Side-chain swaps in a nanobody against a Glaciecola phosphatase-like protein

The target was a beta-lactamase hydrolase-like protein phosphatase-like domain-containing protein from Glaciecola, possibly just one domain of it: MSNDSVNSQAVKIAKITSQFSVSGEITESDISKLMEQGIDTIINVRPDNECENQISDQQWQALAHKYRLNYLYVPVKPCQYAEEDVAKFRAALALSAGGVHGFCRTGTRAAHLWALANKDKLSFTDMQGALKSKGYDLDNIAAMFEGGQ

The starting binder was this nanobody (VHH): QVQLVESGGGLVQAGGSLRLSCAVSGRYFHYLPFGWFRQAPGKEREFVAGITNNGARTYVADSAKGRFTISRDNAKNSVYLQMDSLKPEDTALYYCAASLFSFIYGLTDPSFYQYWGQGTQVTVSS

Folding the sequences together gives this model.
């Protein structure tokens, strides 16, 4: 039985590397799709209560438990990334056995945190290229990479 | 990666105390929740105590409530289990474990912990 005509929720998952992807907000129906792609870790960087009917951090913890996923909550406002937030993101990237998926409203904050988490390992130019190929960029936080790129 | 090394086990008389330590390698200690588990011969590994990544919440199994206290020291990258009023039934191999998940669900389930130490033996004599 084909359900192609009834698929009304198409989250756009942007694969940035073989181990990391980003998207806008996801729902429970997206989890199986992410797991089929090898994702075992979800990072929610969208603060609770940014919009009505948003799945809260507490609700995501229950979903992650149900599907046996690693789940981290790293709430950030756009372009306001403390070192603690970057370090949590870096830890998830380094410690996860499978793929890591980050989400917020559009994916931009997750993409920014990924780049900041890797700034000692990857050049700004390489990260910017990978992100721009998928519709994201580092333009609004470029100053955070000054001093060596 | 993350490596965990337990120490502080040994032989102690019933009613005595021990303090277990878990030294954690790597720069990610501050961001990980931890649990202590134990396994007696012929039994399954059971949860003893857990602590959130920021240390704000701790959880202790009913069998150890009031007697055991979990704590963490981020400056020393260490997790501790203070065990008071020890009983012979506390005799077990004690493991420190770390997880990536947020610490509301799955805290007592060993399958939600990705990193484990080798264990330290605690033996309580009557």

The site centred on a target strand, Asn70 to Tyr73, and two helical stretches, Gln58 to His65 and Ala87 to Leu95, with Arg68 and Ser96 in adjoining loops. Numbering is sequential along each chain, with no antibody scheme. All structures and binding changes here were computed, and none was checked by measurement. Each candidate was made from, and compared with, the best design so far, called the parent.

1. With valine in place of Phe101 and tyrosine in place of Phe112, both in CDR3, engagement with the target likely faded. Neither the starting binder nor this candidate could be placed reliably on the target, so contacts offered no explanation.

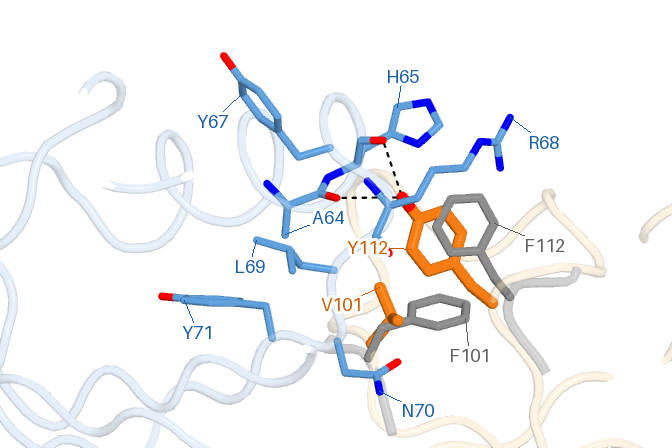
The Val101 and Tyr112 swaps near target His65, Arg68 and Tyr71, with old side chains gray, new ones orange and target residues blue. Throughout, dashed lines are the polar contacts of just the one model drawn; the text counts only contacts that most of the models share.

2. Arginine in place of Tyr28, in CDR1, reduced predicted engagement. An aromatic ring gave way to a flexible positive side chain, but both binding modes were too uncertain to interpret.

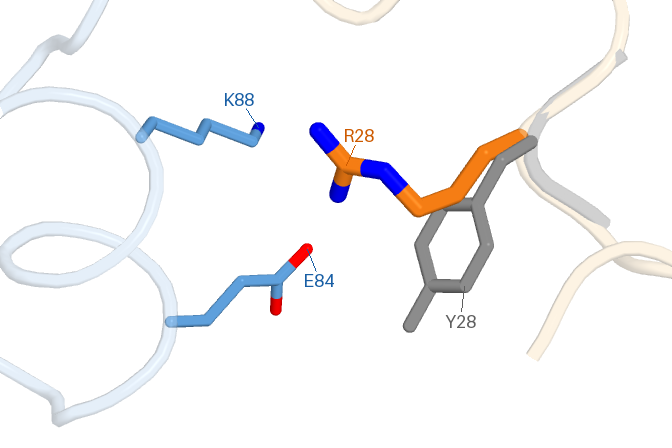
The Arg28 swap near target Glu84 and Lys88, with the old binder laid onto the new pose.

3. For glycine in place of Phe103, in CDR3, the computed call was better. A well-defined complex appeared, with Gly103 just grazing target Gln61. Losing the ring may have relieved crowding, or glycine's flexibility may have let the loop settle beside the strand. This became the parent.

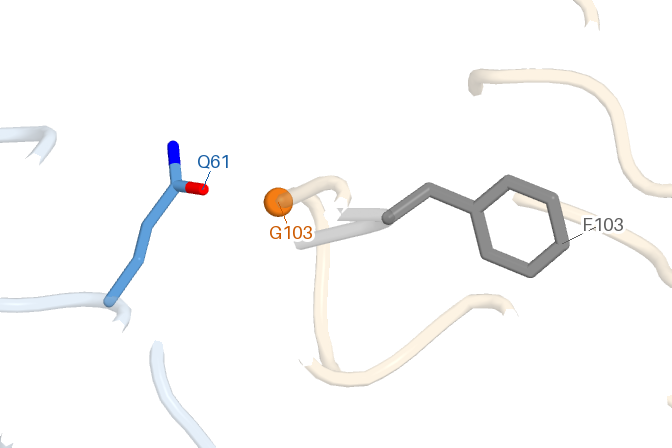
The Gly103 swap beside target Gln61.

4. According to the prediction, phenylalanine in place of Tyr31, proline in place of Ser102 and tyrosine in place of Phe112 made the binder worse at holding the target. In the parent, CDR1's Tyr31 lay against target Ala87, Lys88 and Ala91, Ser102 paired backbone to backbone with target Tyr71, and Phe112 rested on target His65 and Arg68. The new pose was uncertain. Proline lacks a backbone NH and suits strand pairing poorly, though its role was not isolated.

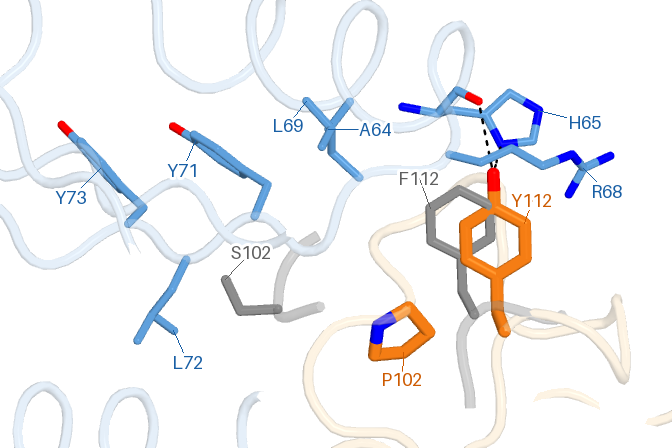
The Tyr112 and Pro102 swaps near target His65, Arg68 and Tyr71.

5. Where threonine stood in place of Ser102, predicted affinity slipped. Serine's backbone hydrogen bond to target Tyr71 gave way to an unresolved pose. Threonine keeps the hydroxyl and generally suits strands, so the loss had no evident cause.

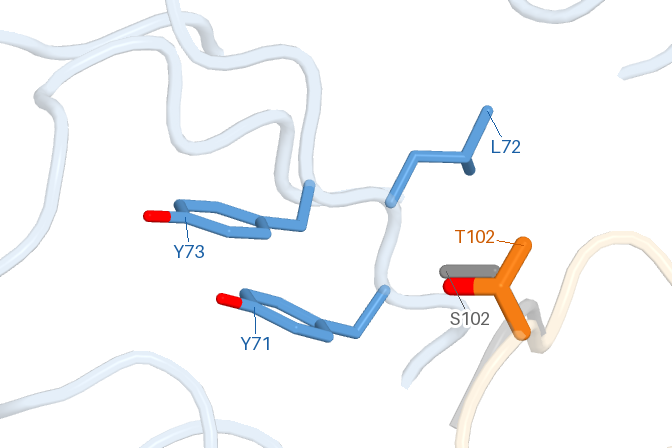
The Thr102 swap beside target Tyr71, Leu72 and Tyr73.

6. With tryptophan in place of Tyr28 and serine in place of CDR3's Asp109, engagement likely fell sharply. Tyr28 had covered target Ala91, Ala94 and Leu95, while Asp109 had hydrogen-bonded to target His65 and formed a salt bridge with Arg68. No dependable pose remained. Extra bulk on the helix, the lost negative charge, or both could have been responsible.

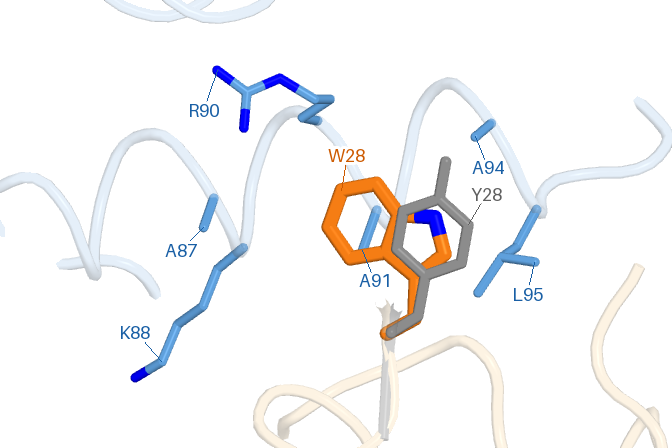
The Trp28 swap near target Ala91, Ala94 and Leu95, with the variant laid onto the earlier pose.

7. The modelled effect of serine in place of Gly103 and glutamate in place of Asp109 was reduced engagement. The light touch on target Gln61 and the polar links to His65 and Arg68 could no longer be assigned in an uncertain complex. Glutamate kept the charge, so perhaps its extra reach mattered, or position 103 tolerated no side chain.

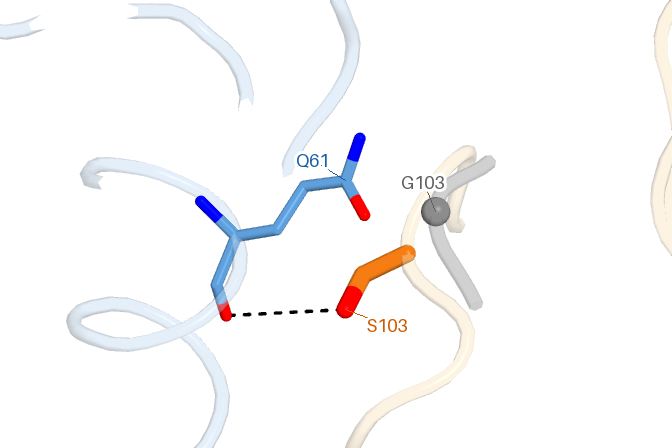
The Ser103 swap beside target Gln61.

8. For glycine in place of Tyr105, in CDR3, the predicted call was worse. The ring had lain across target Gln61, Ala62 and His65, and without it the binder had no clear placement. The swap probably removed useful coverage of that helix and may also have loosened the loop.

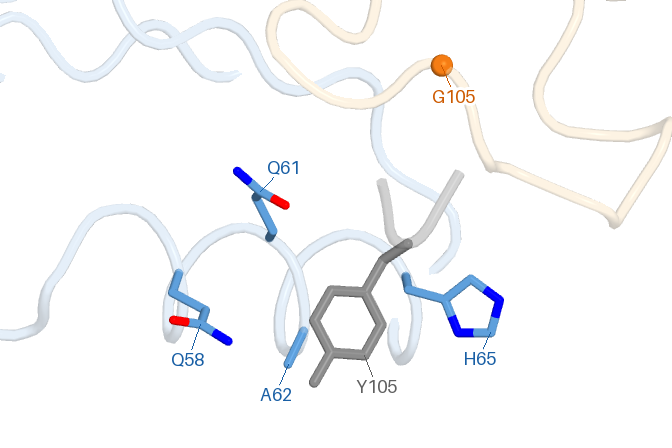
The Gly105 swap near target Gln61, Ala62 and His65, with the variant laid onto the earlier pose.

9. Isoleucine in place of Phe112 was predicted to make the binder worse at holding the target. Phenylalanine had leaned on target His65 and Arg68, whereas the candidate's position was uncertain. A smaller, branched side chain may have fitted less well in this parent.

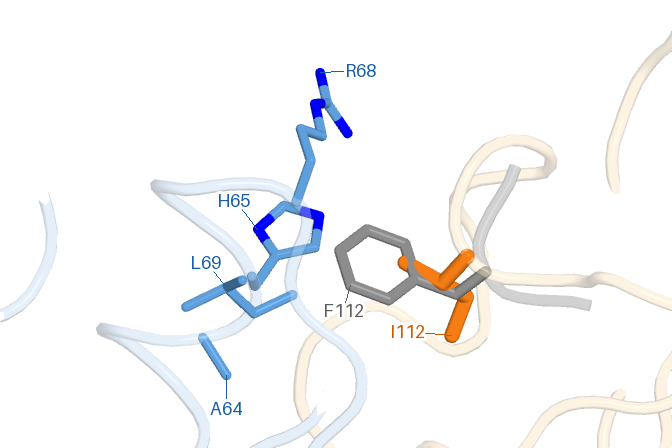
The Ile112 swap near target His65 and Arg68.

10. With aspartate in place of Leu100, methionine in place of Phe101 and proline in place of Gly103, computed affinity dropped steeply. Leu100 had nestled against target Asn70, Leu95 and Ser96, Phe101 against Gln61, Ala64, Asn70 and Tyr71, and Gly103 had brushed Gln61. No reliable complex emerged. Burying a charge beside leucine, removing a ring and stiffening the loop were all plausible costs.

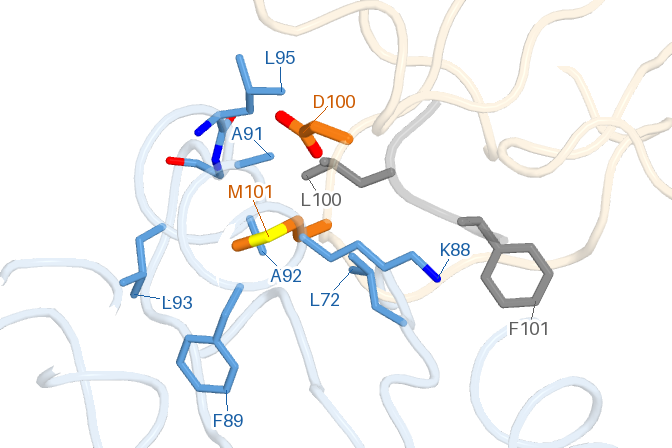
The Met101 and Asp100 swaps near target Leu72, Ala92 and Leu95, with the variant laid onto the earlier pose.

11. With phenylalanine in place of Tyr31 and proline in place of Phe101, engagement likely weakened. The old rings had met target Ala87, Lys88 and Ala91 on one side and Gln61, Ala64, Asn70 and Tyr71 on the other; the new arrangement was unclear. Proline could have disturbed the neighbouring strand pairing, but the swaps were not separated.

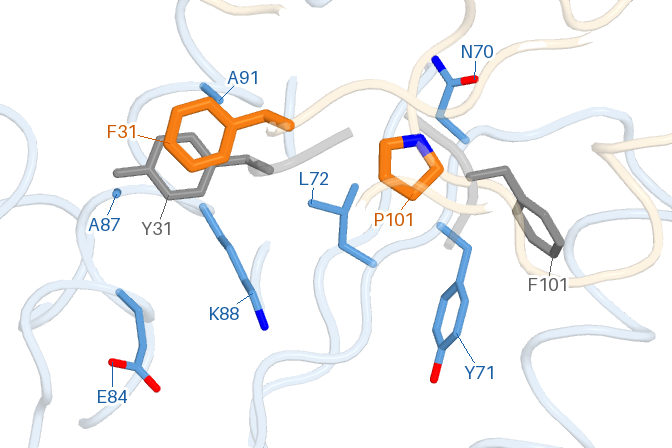
The Pro101 and Phe31 swaps near target Tyr71, Ala87 and Lys88.

12. The predicted effect of arginine in place of Tyr31 and histidine in place of Phe101 was greatly reduced engagement. The same aromatic contacts gave way to a poorly defined pose. Arginine may have been repelled by target Lys88, and the smaller, more polar histidine may have suited Ala64 and Tyr71 less well.

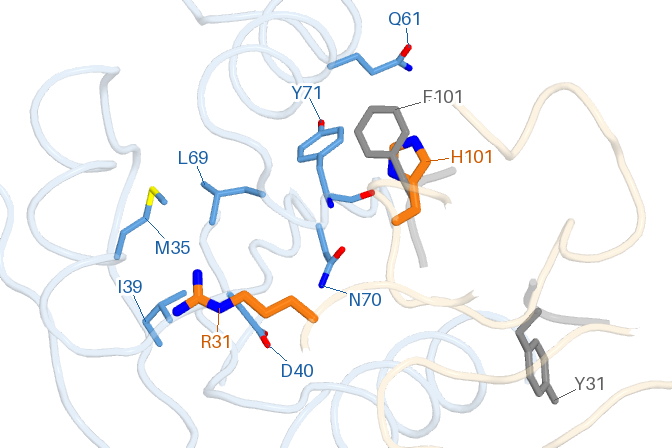
The His101 and Arg31 swaps, drawn with target residues including Gln61, Asn70 and Tyr71.

13. For phenylalanine in place of Tyr31 together with threonine in place of Ser102, the computed call was better. Phe31 stayed against target Ala87 and Lys88, though not Ala91. Thr102 kept the backbone pairing with target Tyr71, added hydrogen bonds to the backbones of Tyr71 and Tyr73, and touched Leu72. Its hydroxyl and methyl seemed well matched to the strand, yet threonine alone had lost in candidate 5, so the gain apparently depended on the combination. Both swaps were carried forward.

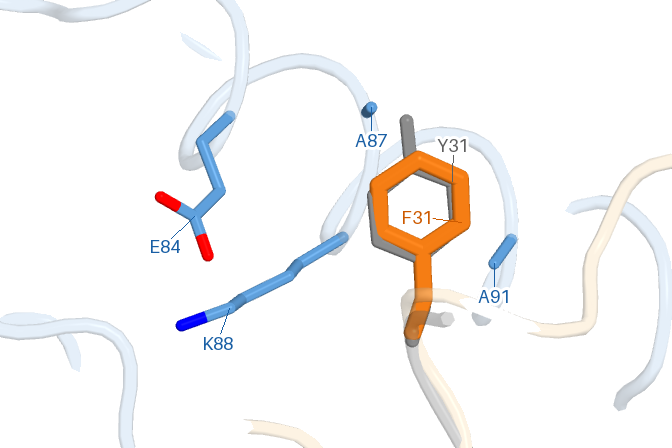
The Phe31 swap near target Ala87, Lys88 and Ala91.

14. According to the prediction, tyrosine in place of Phe31, leucine in place of Phe101 and glycine in place of Thr102 made the binder far worse at holding the target. The pose became uncertain. Besides undoing the CDR1 swap beside target Lys88, this removed the ring lying between the target's His65 helix and Tyr71, and the side chain gripping Leu72 and Tyr73. The losses may have compounded.

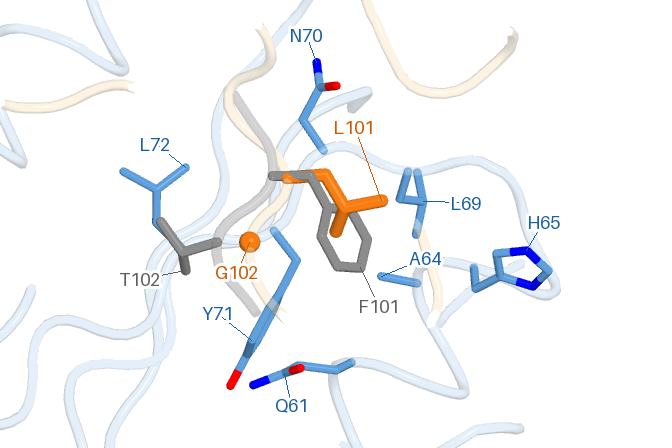
The Leu101 and Gly102 swaps near target Ala64, Tyr71 and Leu72.

15. With tyrosine in place of Phe34, arginine in place of Ser99 and isoleucine in place of Phe112, predicted affinity climbed. Positions 34 (CDR1) and 99 (CDR3) made no lasting target contact before or after, and Ile112 met target His65 and Arg68 as phenylalanine had. Binder Leu100 gained contact with target Leu72 and Ala92, while Thr102 gave up its extra hydrogen bond to Tyr71. Since isoleucine alone had lost in an earlier parent, the swaps may have reseated the loop jointly. This became the parent.

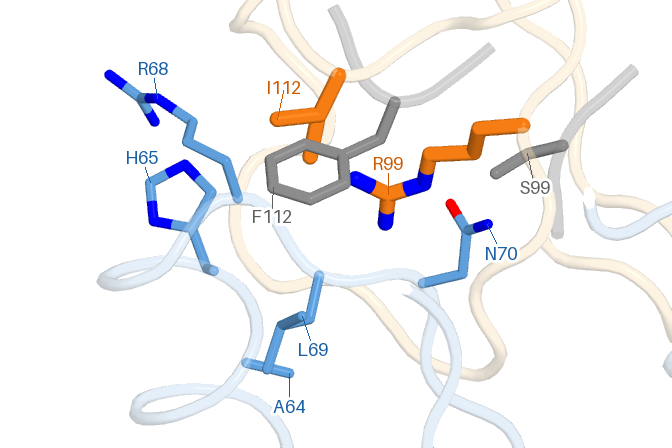
The Ile112 and Arg99 swaps near target His65, Arg68 and Asn70.

16. With serine in place of Thr52 and aspartate in place of Asn54, engagement likely faded. Neither CDR2 position held the target before or after. Binder Phe101 lost contact with target His65, which hinted at an indirect shift without explaining it.

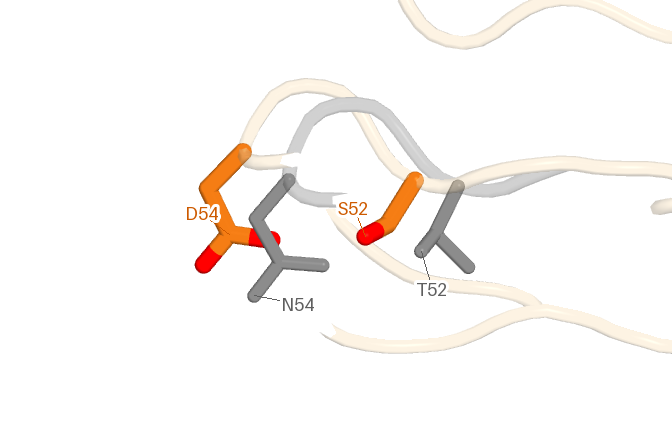
The Ser52 and Asp54 swaps, with no target residue close enough to draw.

17. The modelled effect of isoleucine in place of Phe101, leucine in place of Tyr105 and leucine in place of Tyr115, all in CDR3, was much reduced engagement. Ile101 only skimmed target Leu69, Asn70 and Tyr71, leaving Gln61, Ala64 and His65 behind. Leu105 still met target Gln61 and Ala62, but Leu115, lacking a hydroxyl, lost the hydrogen bond to the target's Leu95 backbone. Binder Leu100, Thr102 and Ile112 also lost their links to target Ala92, Tyr73 and Arg68, respectively, suggesting a general loosening.

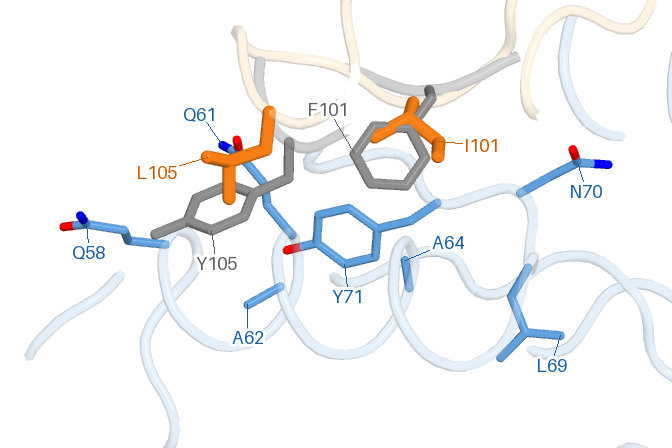
The Ile101 and Leu105 swaps near target Gln61, Ala62 and Tyr71.

18. For serine in place of Tyr105, threonine in place of Gly106 and asparagine in place of Ile112, the predicted call was far worse. Tyr105 had covered target Gln61 and Ala62, Gly106 had grazed His65, and Ile112 had rested on His65 and Arg68. No trustworthy pose remained. Small polar side chains probably covered this helix poorly, and threonine may have crowded it.

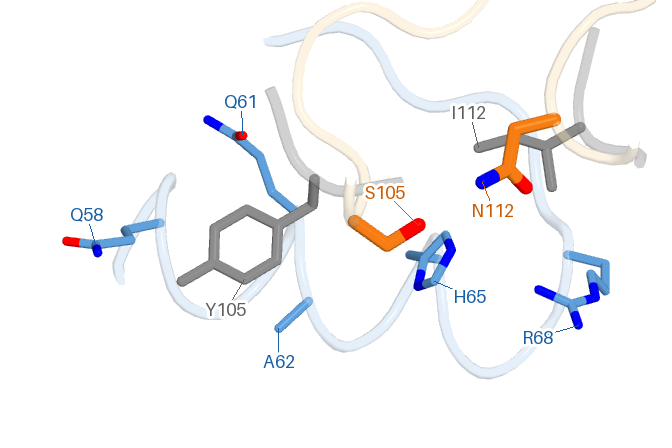
The Ser105 and Asn112 swaps near target Gln61, His65 and Arg68, with the variant laid onto the earlier pose.

The best design overall was candidate 15, carrying Phe31, Tyr34, Arg99, Thr102, Gly103 and Ile112. It had a confidently modelled interface and was predicted to bind far better than the start: QVQLVESGGGLVQAGGSLRLSCAVSGRYFHFLPYGWFRQAPGKEREFVAGITNNGARTYVADSAKGRFTISRDNAKNSVYLQMDSLKPEDTALYYCAARLFTGIYGLTDPSIYQYWGQGTQVTVSS

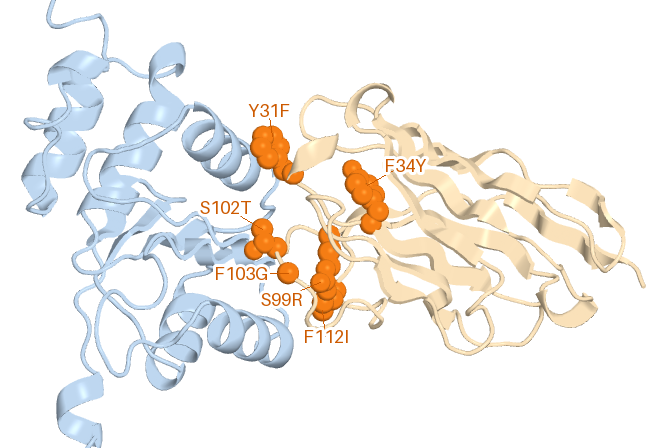
The whole final complex, with the target pale blue, the binder pale orange and side chains that differ from the start as orange spheres.

The predictions favored a CDR3 running along the target strand, with binder Leu100 and Thr102 pairing with the backbone of target Tyr71. Leucine at 100 reached the greasy patch of target Leu72, Ala92 and Leu95, and phenylalanine at 101 bridged strand and helix. Every candidate replacing Phe101 lost, although always alongside other swaps. Glycine was preferred at 103, and threonine at 102 when paired with Phe31.

Around target Gln61 to Arg68, the models favored tyrosine at binder position 105, a hydrophobic side chain at 112 and aspartate at 109 for the salt bridge. On the other helix they favored aromatics at 28 and 31, with Tyr115 bonding to the target's Leu95 backbone. Binder Arg27 sat near the like charge of target Arg90, a possible liability left untested.

The predictions argued against proline at binder positions 101 to 103, charge at 100 or 31, and stripping the side chain from 105, though most of that evidence came from combined swaps. They also cautioned against discarding a swap on one result, since Thr102 and Ile112 each lost alone and won in company.